The surface this binder covered was a patchwork of strands and loops, with nonpolar side chains bordered by acidic ones. It belonged to a DUF861 domain-containing protein from Gammaproteobacteria.

Here is the target sequence: MGMKYFEKTQSMDIESLNMDGINVFLQDVVSSNNKSAPITCGMFRMDLGNPLDYTYSYDECKIMLEGEMTITESGVTCTLKPGDVVYFDKGTSVTFESKSSGLAFYVGQRKEGVL

And here is the 94-residue minibinder we begin with: NEEAAEEIARNKRIIRILRRMLRILRRMKRIALDATDDEEARREIRFFFTNAIMSLAYELKFVRAELRRARAESGDGGDDDDDDEEQRRGNRNQ

Co-folded model of the target and the binder:
């Protein structure tokens, strides 16, 4: 069967990445089997803490599900709220932060477990 | 049950290597940031090291999950907490 169903992933427990005061939680849910053009989706949570400075080596789309997340690129800041979508081209450098907690669903063009 | 034991040993070795690499990268990030007051240089240092650290931290999480699955399948139910083992083994490796 080609369809894969994952119940209640919005409320799933996500283990911390243990990033020295950068409070991020990342869990892939499912990846495609296409080795030449894989996609991976999952959940990303960021709590209050030090900002995450990140450069994408792949394309990714996020939709906010809960809370708020602030994303800054080259001095331009967007605050994402539930329902908002953000897209990142490969090579994009951004800073993530939250003043409380933010949860997003992502789809990235990458293999499972490989950032 | 030799295949399971080999998989468990391989995953434990990978975890040890990743933890060592993370310790080194975190130390190097601190040293590099301490070496300059130029904010553009500091920003570049943060992006470089944070990406490397996050990539390895996520790989570590993935391999720990693989180890837990291999133990469950083999019936080797020992709770080997590799996250805390570094603190204990650090004293042993000196």
């Amino acid at each position: 069967m080609g369809m894969k169903y994952f119940e209640k992933t919005q409320s799933m427990d996500i283990e911390s990445l243990n990033m020295d005061g950068i409070n991020v939680f990342l869990q892939d849910v499912v990846s495609s089997n296409n080795k030449s053009a894989p996609i991976t989706c999952g959940m990303f949570r960021m709590d209050l803490g030090n900002p995450l400075d990140y450069t994408y080596s792949y394309d990714e789309c996020k939709i906010m599900l809960e809370g708020e997340m602030t994303i800054t690129e080259s001095g331009v800041t967007c605050t994402l709220k539930p329902g908002d979508v953000v897209y990142f081209d490969k090579g994009t450098s951004v800073t993530f932060e939250s003043k409380s907690s933010g949860l997003a669903f992502y789809v990235g063009q990458r293999k499972e477990g490989v950032l | 049950n030799e295949e399971a034991a080999e998989e468990i040993a391989r995953n434990k070795r990978i975890i040890r290597i990743l933890r060592r690499m993370l310790r080194i990268l975190r130390r190097m990030k601190r040293i590099a940031l301490d070496a300059t007051d130029d904010e553009e240089a500091r920003r570049e240092i943060r992006f470089f090291f944070t990406n490397a650290i996050m990539s390895l931290a996520y790989e570590l999480k993935f391999v720990r999950a693989e180890l837990r699955r291999a133990r469950a399948e083999s019936g080797d139910g020992g709770d080997d907490d590799d996250d805390d083992e570094e603190q204990r083994r650090g004293n042993r490796n000196q």

Every structure and binding outcome here was predicted by computer, and none was measured.

The binder's second helix made most of the contacts. Its M54 sat among target L17, M19, L52, Y54 and L115, with its F47 to one side and Y58 to the other, while R26 reached over from the first helix. Each variant was built on the best design so far, which I'll call the template, and compared with it.

Against the target, the F47L, Y58H, K61N variant was predicted to perform worse than the template. The smaller leucine let go of target S93 and V94, and histidine lost target L17 and the hydrogen bond to D28's backbone. Asparagine traded lysine's bonds to target L26 and Q27 for one to S16's backbone. Binder R26 also lost its salt bridge to target D20, so no single cause stood out.

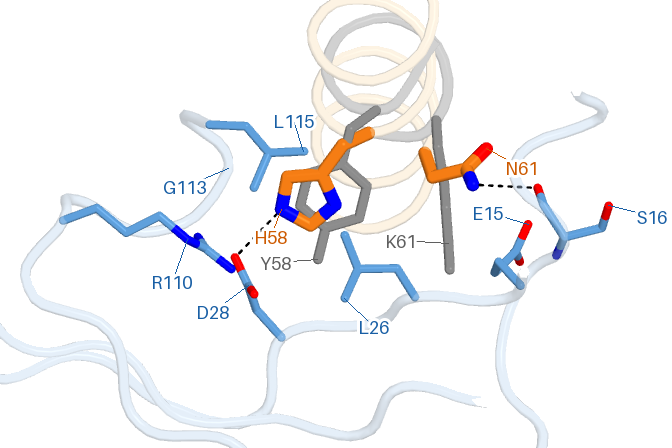
Y58H and K61N near target E15, S16, L26 and D28, with old side chains gray, new ones orange and target residues blue. Only one of the repeated predictions is pictured each time, with dashes for its possible hydrogen bonds; the text goes by what most predictions agree on, which may be fewer bonds.

Introducing R26F and Y58H lowered predicted affinity. Phenylalanine lay against target M19 and D20, but could not replace arginine's salt bridge to D20 or its hydrogen bond to N18's backbone. Histidine, this time, made no bond to target D28. Losing these polar links plausibly cost more than the new packing returned.

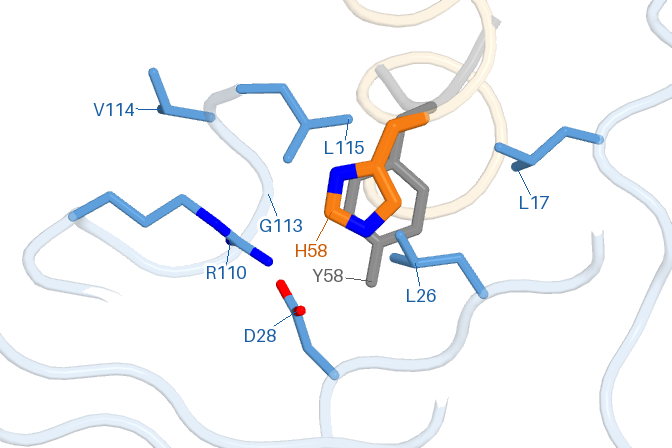
Y58H among target L17, L26, D28 and L115.

With T50N, K61N and R88P, predicted binding improved, and the pose shifted. At position 50, threonine had only grazed the target, whereas asparagine nestled against target M19 and L52 and hydrogen-bonded to D53's backbone. An amide suits such an exposed strand edge. Binder N61 again found target E15 and S16, and position 88, in a loop, made no lasting contact before or after. The credit could not be divided, and all three mutations entered the template.

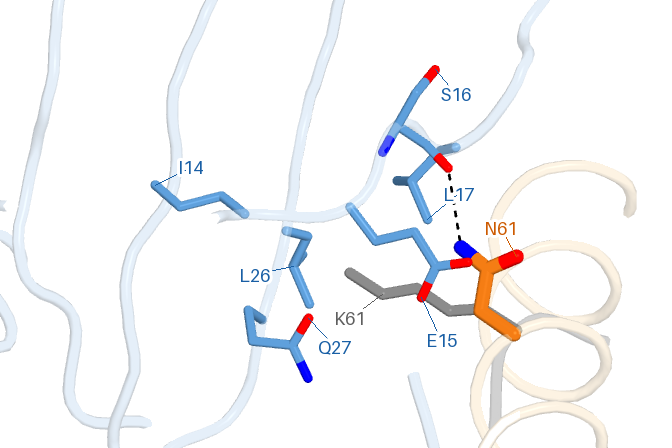
K61N beside target E15, S16, L26 and Q27.

The R46E, F47Y variant fared worse than this new template in the prediction. Binder R46 had formed a salt bridge with target D53, and glutamate put a negative charge beside that acid, so repulsion was a likely cause. Tyrosine at 47 also lost touch with target V94.

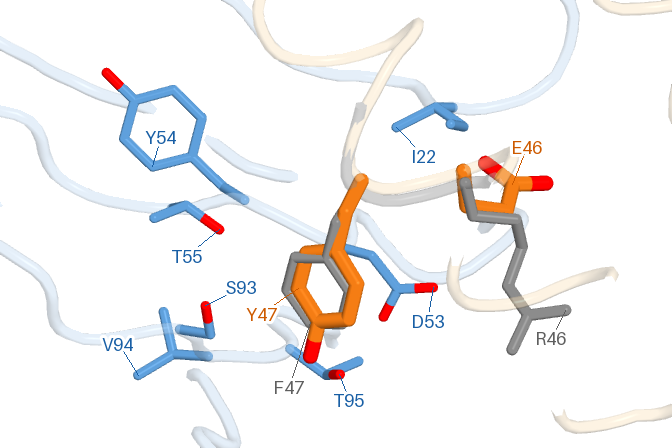
R46E and F47Y facing target D53, Y54, S93 and V94.

Introducing R46P, F47I and N61R sharply lowered predicted affinity and shifted the pose. Proline gave up the salt bridge to target D53 and may have distorted the helix. Isoleucine retained only D53 from the target patch that phenylalanine had covered. Arginine at 61 gained a salt bridge to target E15 and hydrogen bonds nearby, but these did not rescue the variant.

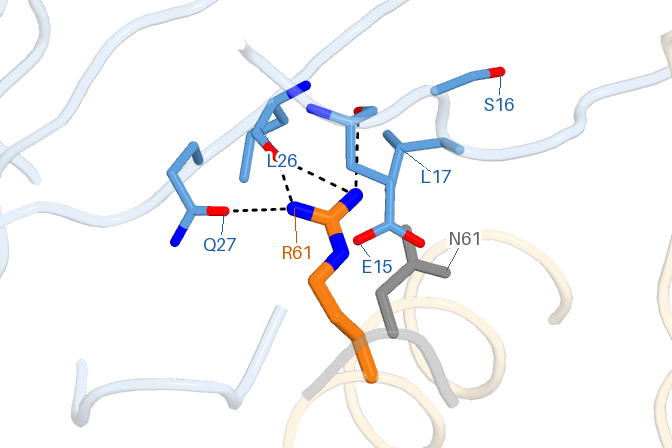
N61R near target E15, L26 and Q27.

With F47I, N51Y and A57R, modelled binding suffered badly. The binder adopted a different pose, with positions 47 and 51 leaving target Y54 for N18, and its new R57 reaching the backbone of target T55 and L115. Binder N51 had bonded to that T55 backbone, and little A57 had rested on target L17. Perhaps the bulkier replacements could not fit the original arrangement.

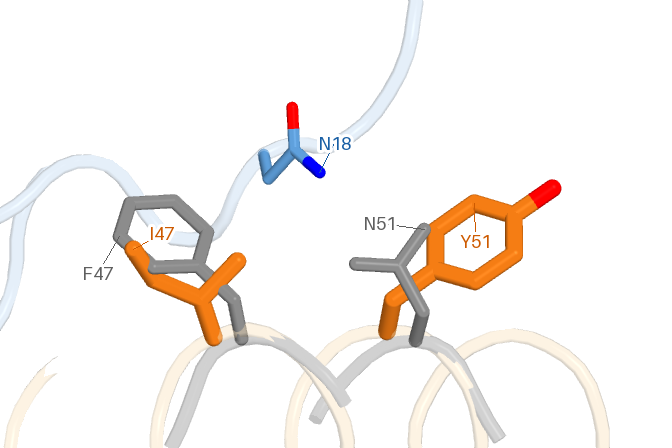
F47I and N51Y near target N18, with the old binder laid onto the new pose.

The F47Y, N61W variant was predicted to do worse than the template. Tyrosine kept all of phenylalanine's neighbors, although the pose moved. Tryptophan leaned on target E15 and Q27 but lacked asparagine's hydrogen bond to S16's backbone, which may have been the loss that mattered.

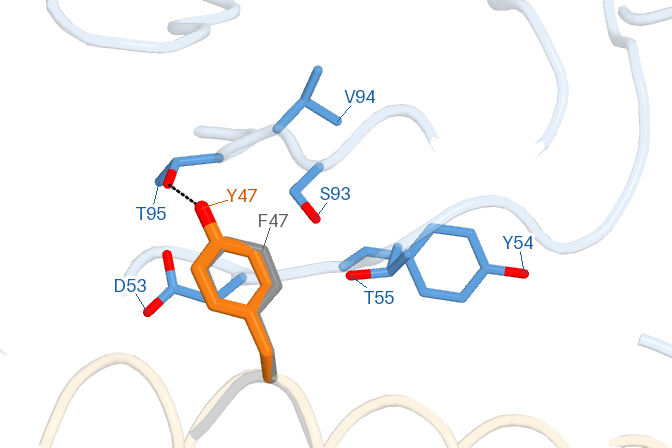
F47Y over target D53, Y54, S93 and V94.

Introducing Y58H and A65R raised predicted affinity. Alanine had made no lasting contact, while the long, positive arginine reached target E15 and Q27 and formed a salt bridge with E15. Histidine touched less than tyrosine had, but kept target L26, G113, L115 and a hydrogen bond to D28. Binder R26 also gained a bond to target L17's backbone. Since Y58H had appeared in two weaker variants, arginine seemed the likelier contributor, though neither was tested alone. Both joined the template.

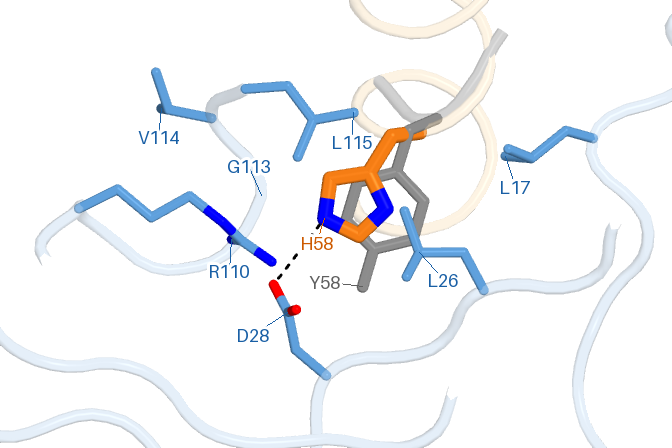
Y58H surrounded by target L26, D28, G113 and L115.

With E7L and F47L, predicted binding was essentially unaffected, and the template stayed. Position 7, on the first helix, had no stable target contact either way. Leucine at 47 lost target V94, while binder R43 picked up a salt bridge to target D53 and a hydrogen bond to T95, possibly compensating.

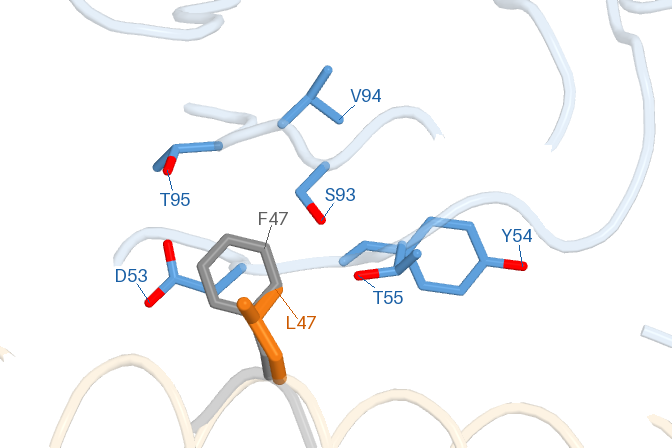
F47L beside target D53, Y54, S93 and V94.

The R43E, H58N, F62L variant performed far worse than the template in the prediction. The binder could not be placed reliably, so we can reason only from the old contacts. Position 43 had been near target D53, an unwelcoming neighbor for glutamate. The other mutations removed rings that had rested on target L26 and L115, and on the loop at E112 and G113.

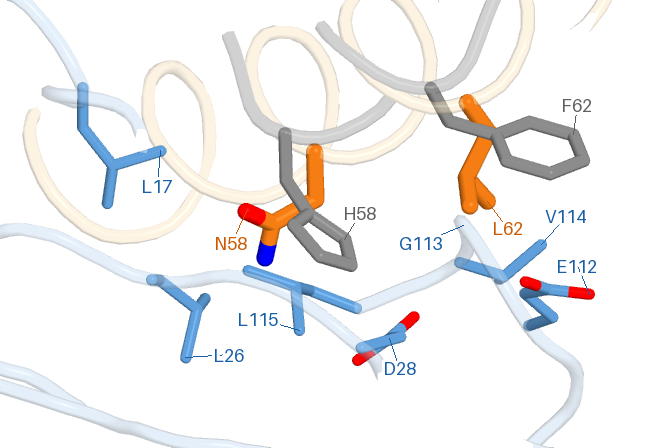
H58N and F62L near target L26, D28, E112 and L115, with the variant laid onto the template's pose.

Introducing F47W, E59Y and F62M lowered predicted affinity. Tryptophan and methionine kept their predecessors' partners, and tyrosine settled against target G113, which glutamate had only brushed. Elsewhere, however, binder R26 and N50 lost their bonds to the backbone of target L17 and D53. The larger ring at 47 may have nudged its neighbors, but the contacts did not establish that.

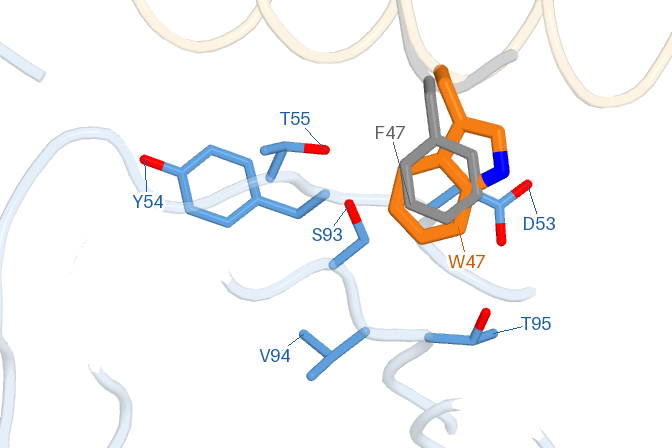
F47W against target D53, Y54, S93 and V94.

With N61R and R65Q, computed binding suffered severely. Arginine at 61 kept the bond to target S16's backbone and formed a salt bridge with E15. But glutamine at 65 merely hydrogen-bonded to target Q27, giving up that position's bridge to E15, and binder R68 lost its own bridge to the same acid. Apparently, where the positive charge sat on the helix mattered.

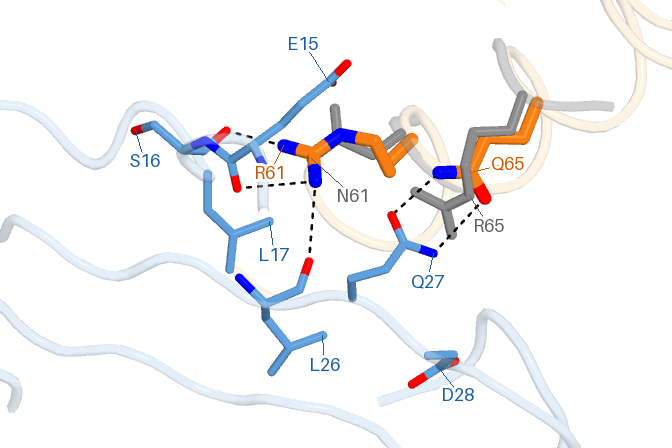
N61R and R65Q near target E15, S16 and Q27.

The R43Y, F47L, E59Y variant was predicted to perform on par with the template and was not kept. Leucine lost target S93 and V94, while the tyrosines at 43 and 59 made firmer contact with target D53 and G113. Those gains at the rim may have balanced the loss.

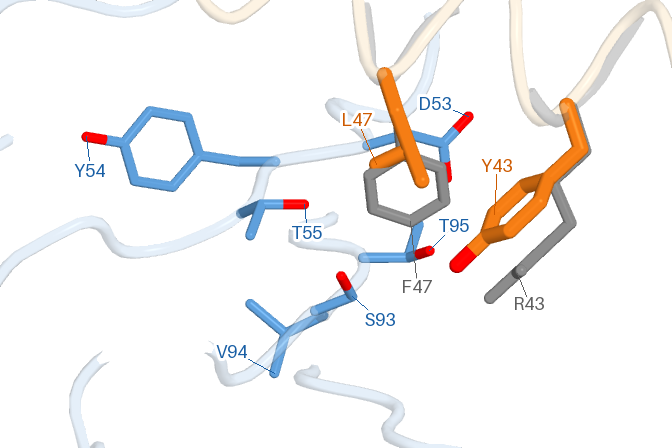
R43Y and F47L by target D53, Y54 and V94.

Introducing M54K and E59L greatly lowered predicted affinity, leaving no trustworthy pose. Methionine had filled the nonpolar cluster around target L17, M19 and L115, where burying a charged lysine would be costly. Position 59 had hardly met the target and had accepted tyrosine, so I would suspect M54K.

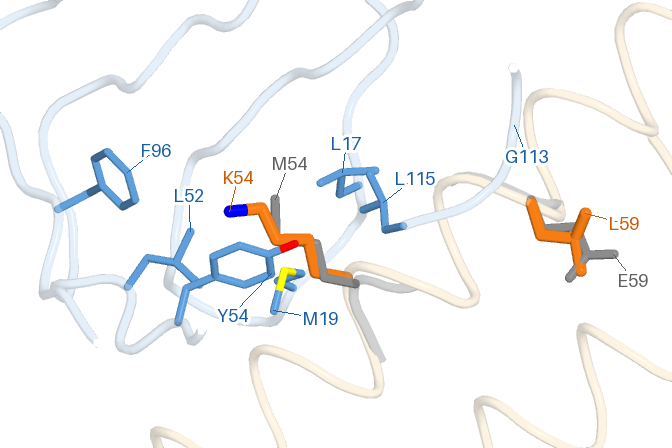
M54K and E59L near target L17, M19, L52, G113 and L115, with the variant laid onto the template's pose.

With E59Y and F62Y, modelled binding was about unchanged, as the template remained. Tyrosine at 59 only skimmed target G113, and at 62 it lay on target E112 and G113 just as phenylalanine had. The added hydroxyl seemed to offer little.

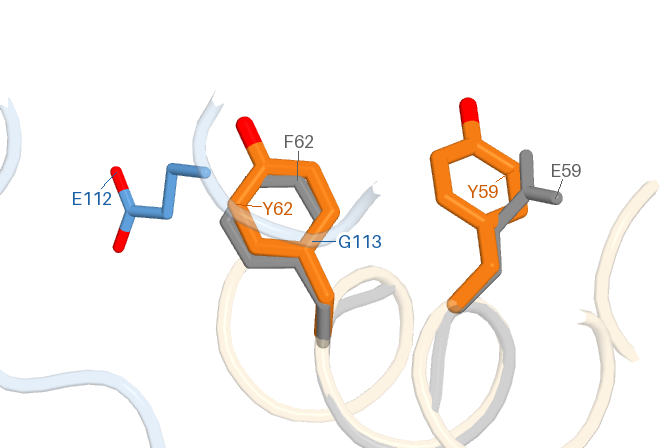
E59Y and F62Y alongside target E112 and G113.

The N50I, S55H, F62E variant was predicted to perform far worse than the template, and no dependable pose emerged. Isoleucine's side chain could not bond to target D53's backbone, histidine added bulk near target L115, and glutamate replaced a ring next to the acidic target E112. Any of these could have been responsible.

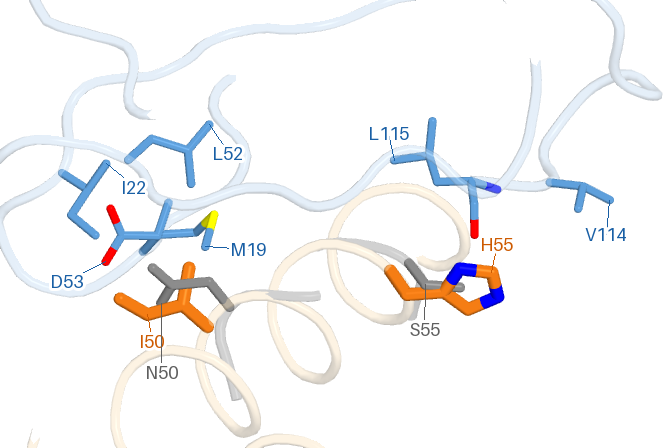
N50I and S55H near target M19, L52, D53 and L115, with the binder's changed side chains shown.

The best design therefore carried T50N, Y58H, K61N, A65R and R88P. It was predicted to bind far better than the starting design, with a confidently modelled interface.

Here is its sequence: NEEAAEEIARNKRIIRILRRMLRILRRMKRIALDATDDEEARREIRFFFNNAIMSLAHELNFVRRELRRARAESGDGGDDDDDDEEQPRGNRNQ

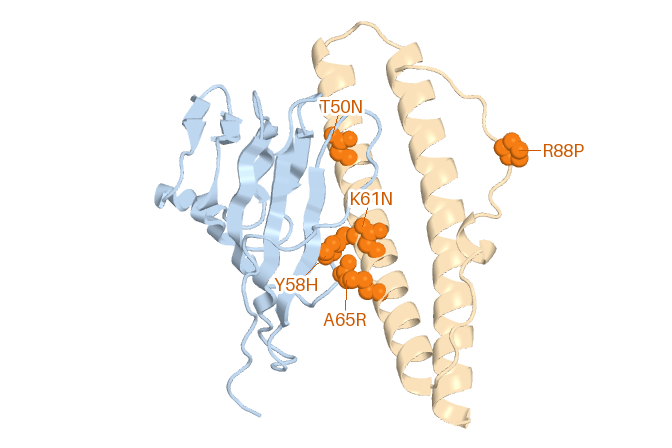
The final complex, with the target pale blue, the binder pale orange and side chains that differ from the start as orange spheres.

So what did this target want from a binder? Mutations always came in groups, so these lessons are inferences. The predictions favored a nonpolar center, with binder M54 in the cluster around target L17, M19 and L115, flanked by I53 and a small A57. They favored rings on either side: F47 over target Y54 and V94, H58 by target L26 and D28, and phenylalanine or tyrosine at 62. Leucine at 47 was tolerated when neighboring contacts grew.

Around that center, the predictions favored asparagines at binder positions 50, 51 and 61, together with R26, all bonding to the target's backbone. They also favored arginines facing the target's acids, with binder R46 at D53 and binder R65 and R68 at E15. They argued against charge at position 54, glutamate near target D53 or E112, proline at 46, isoleucine at 47, and bulky replacements at 51, 57 and 61.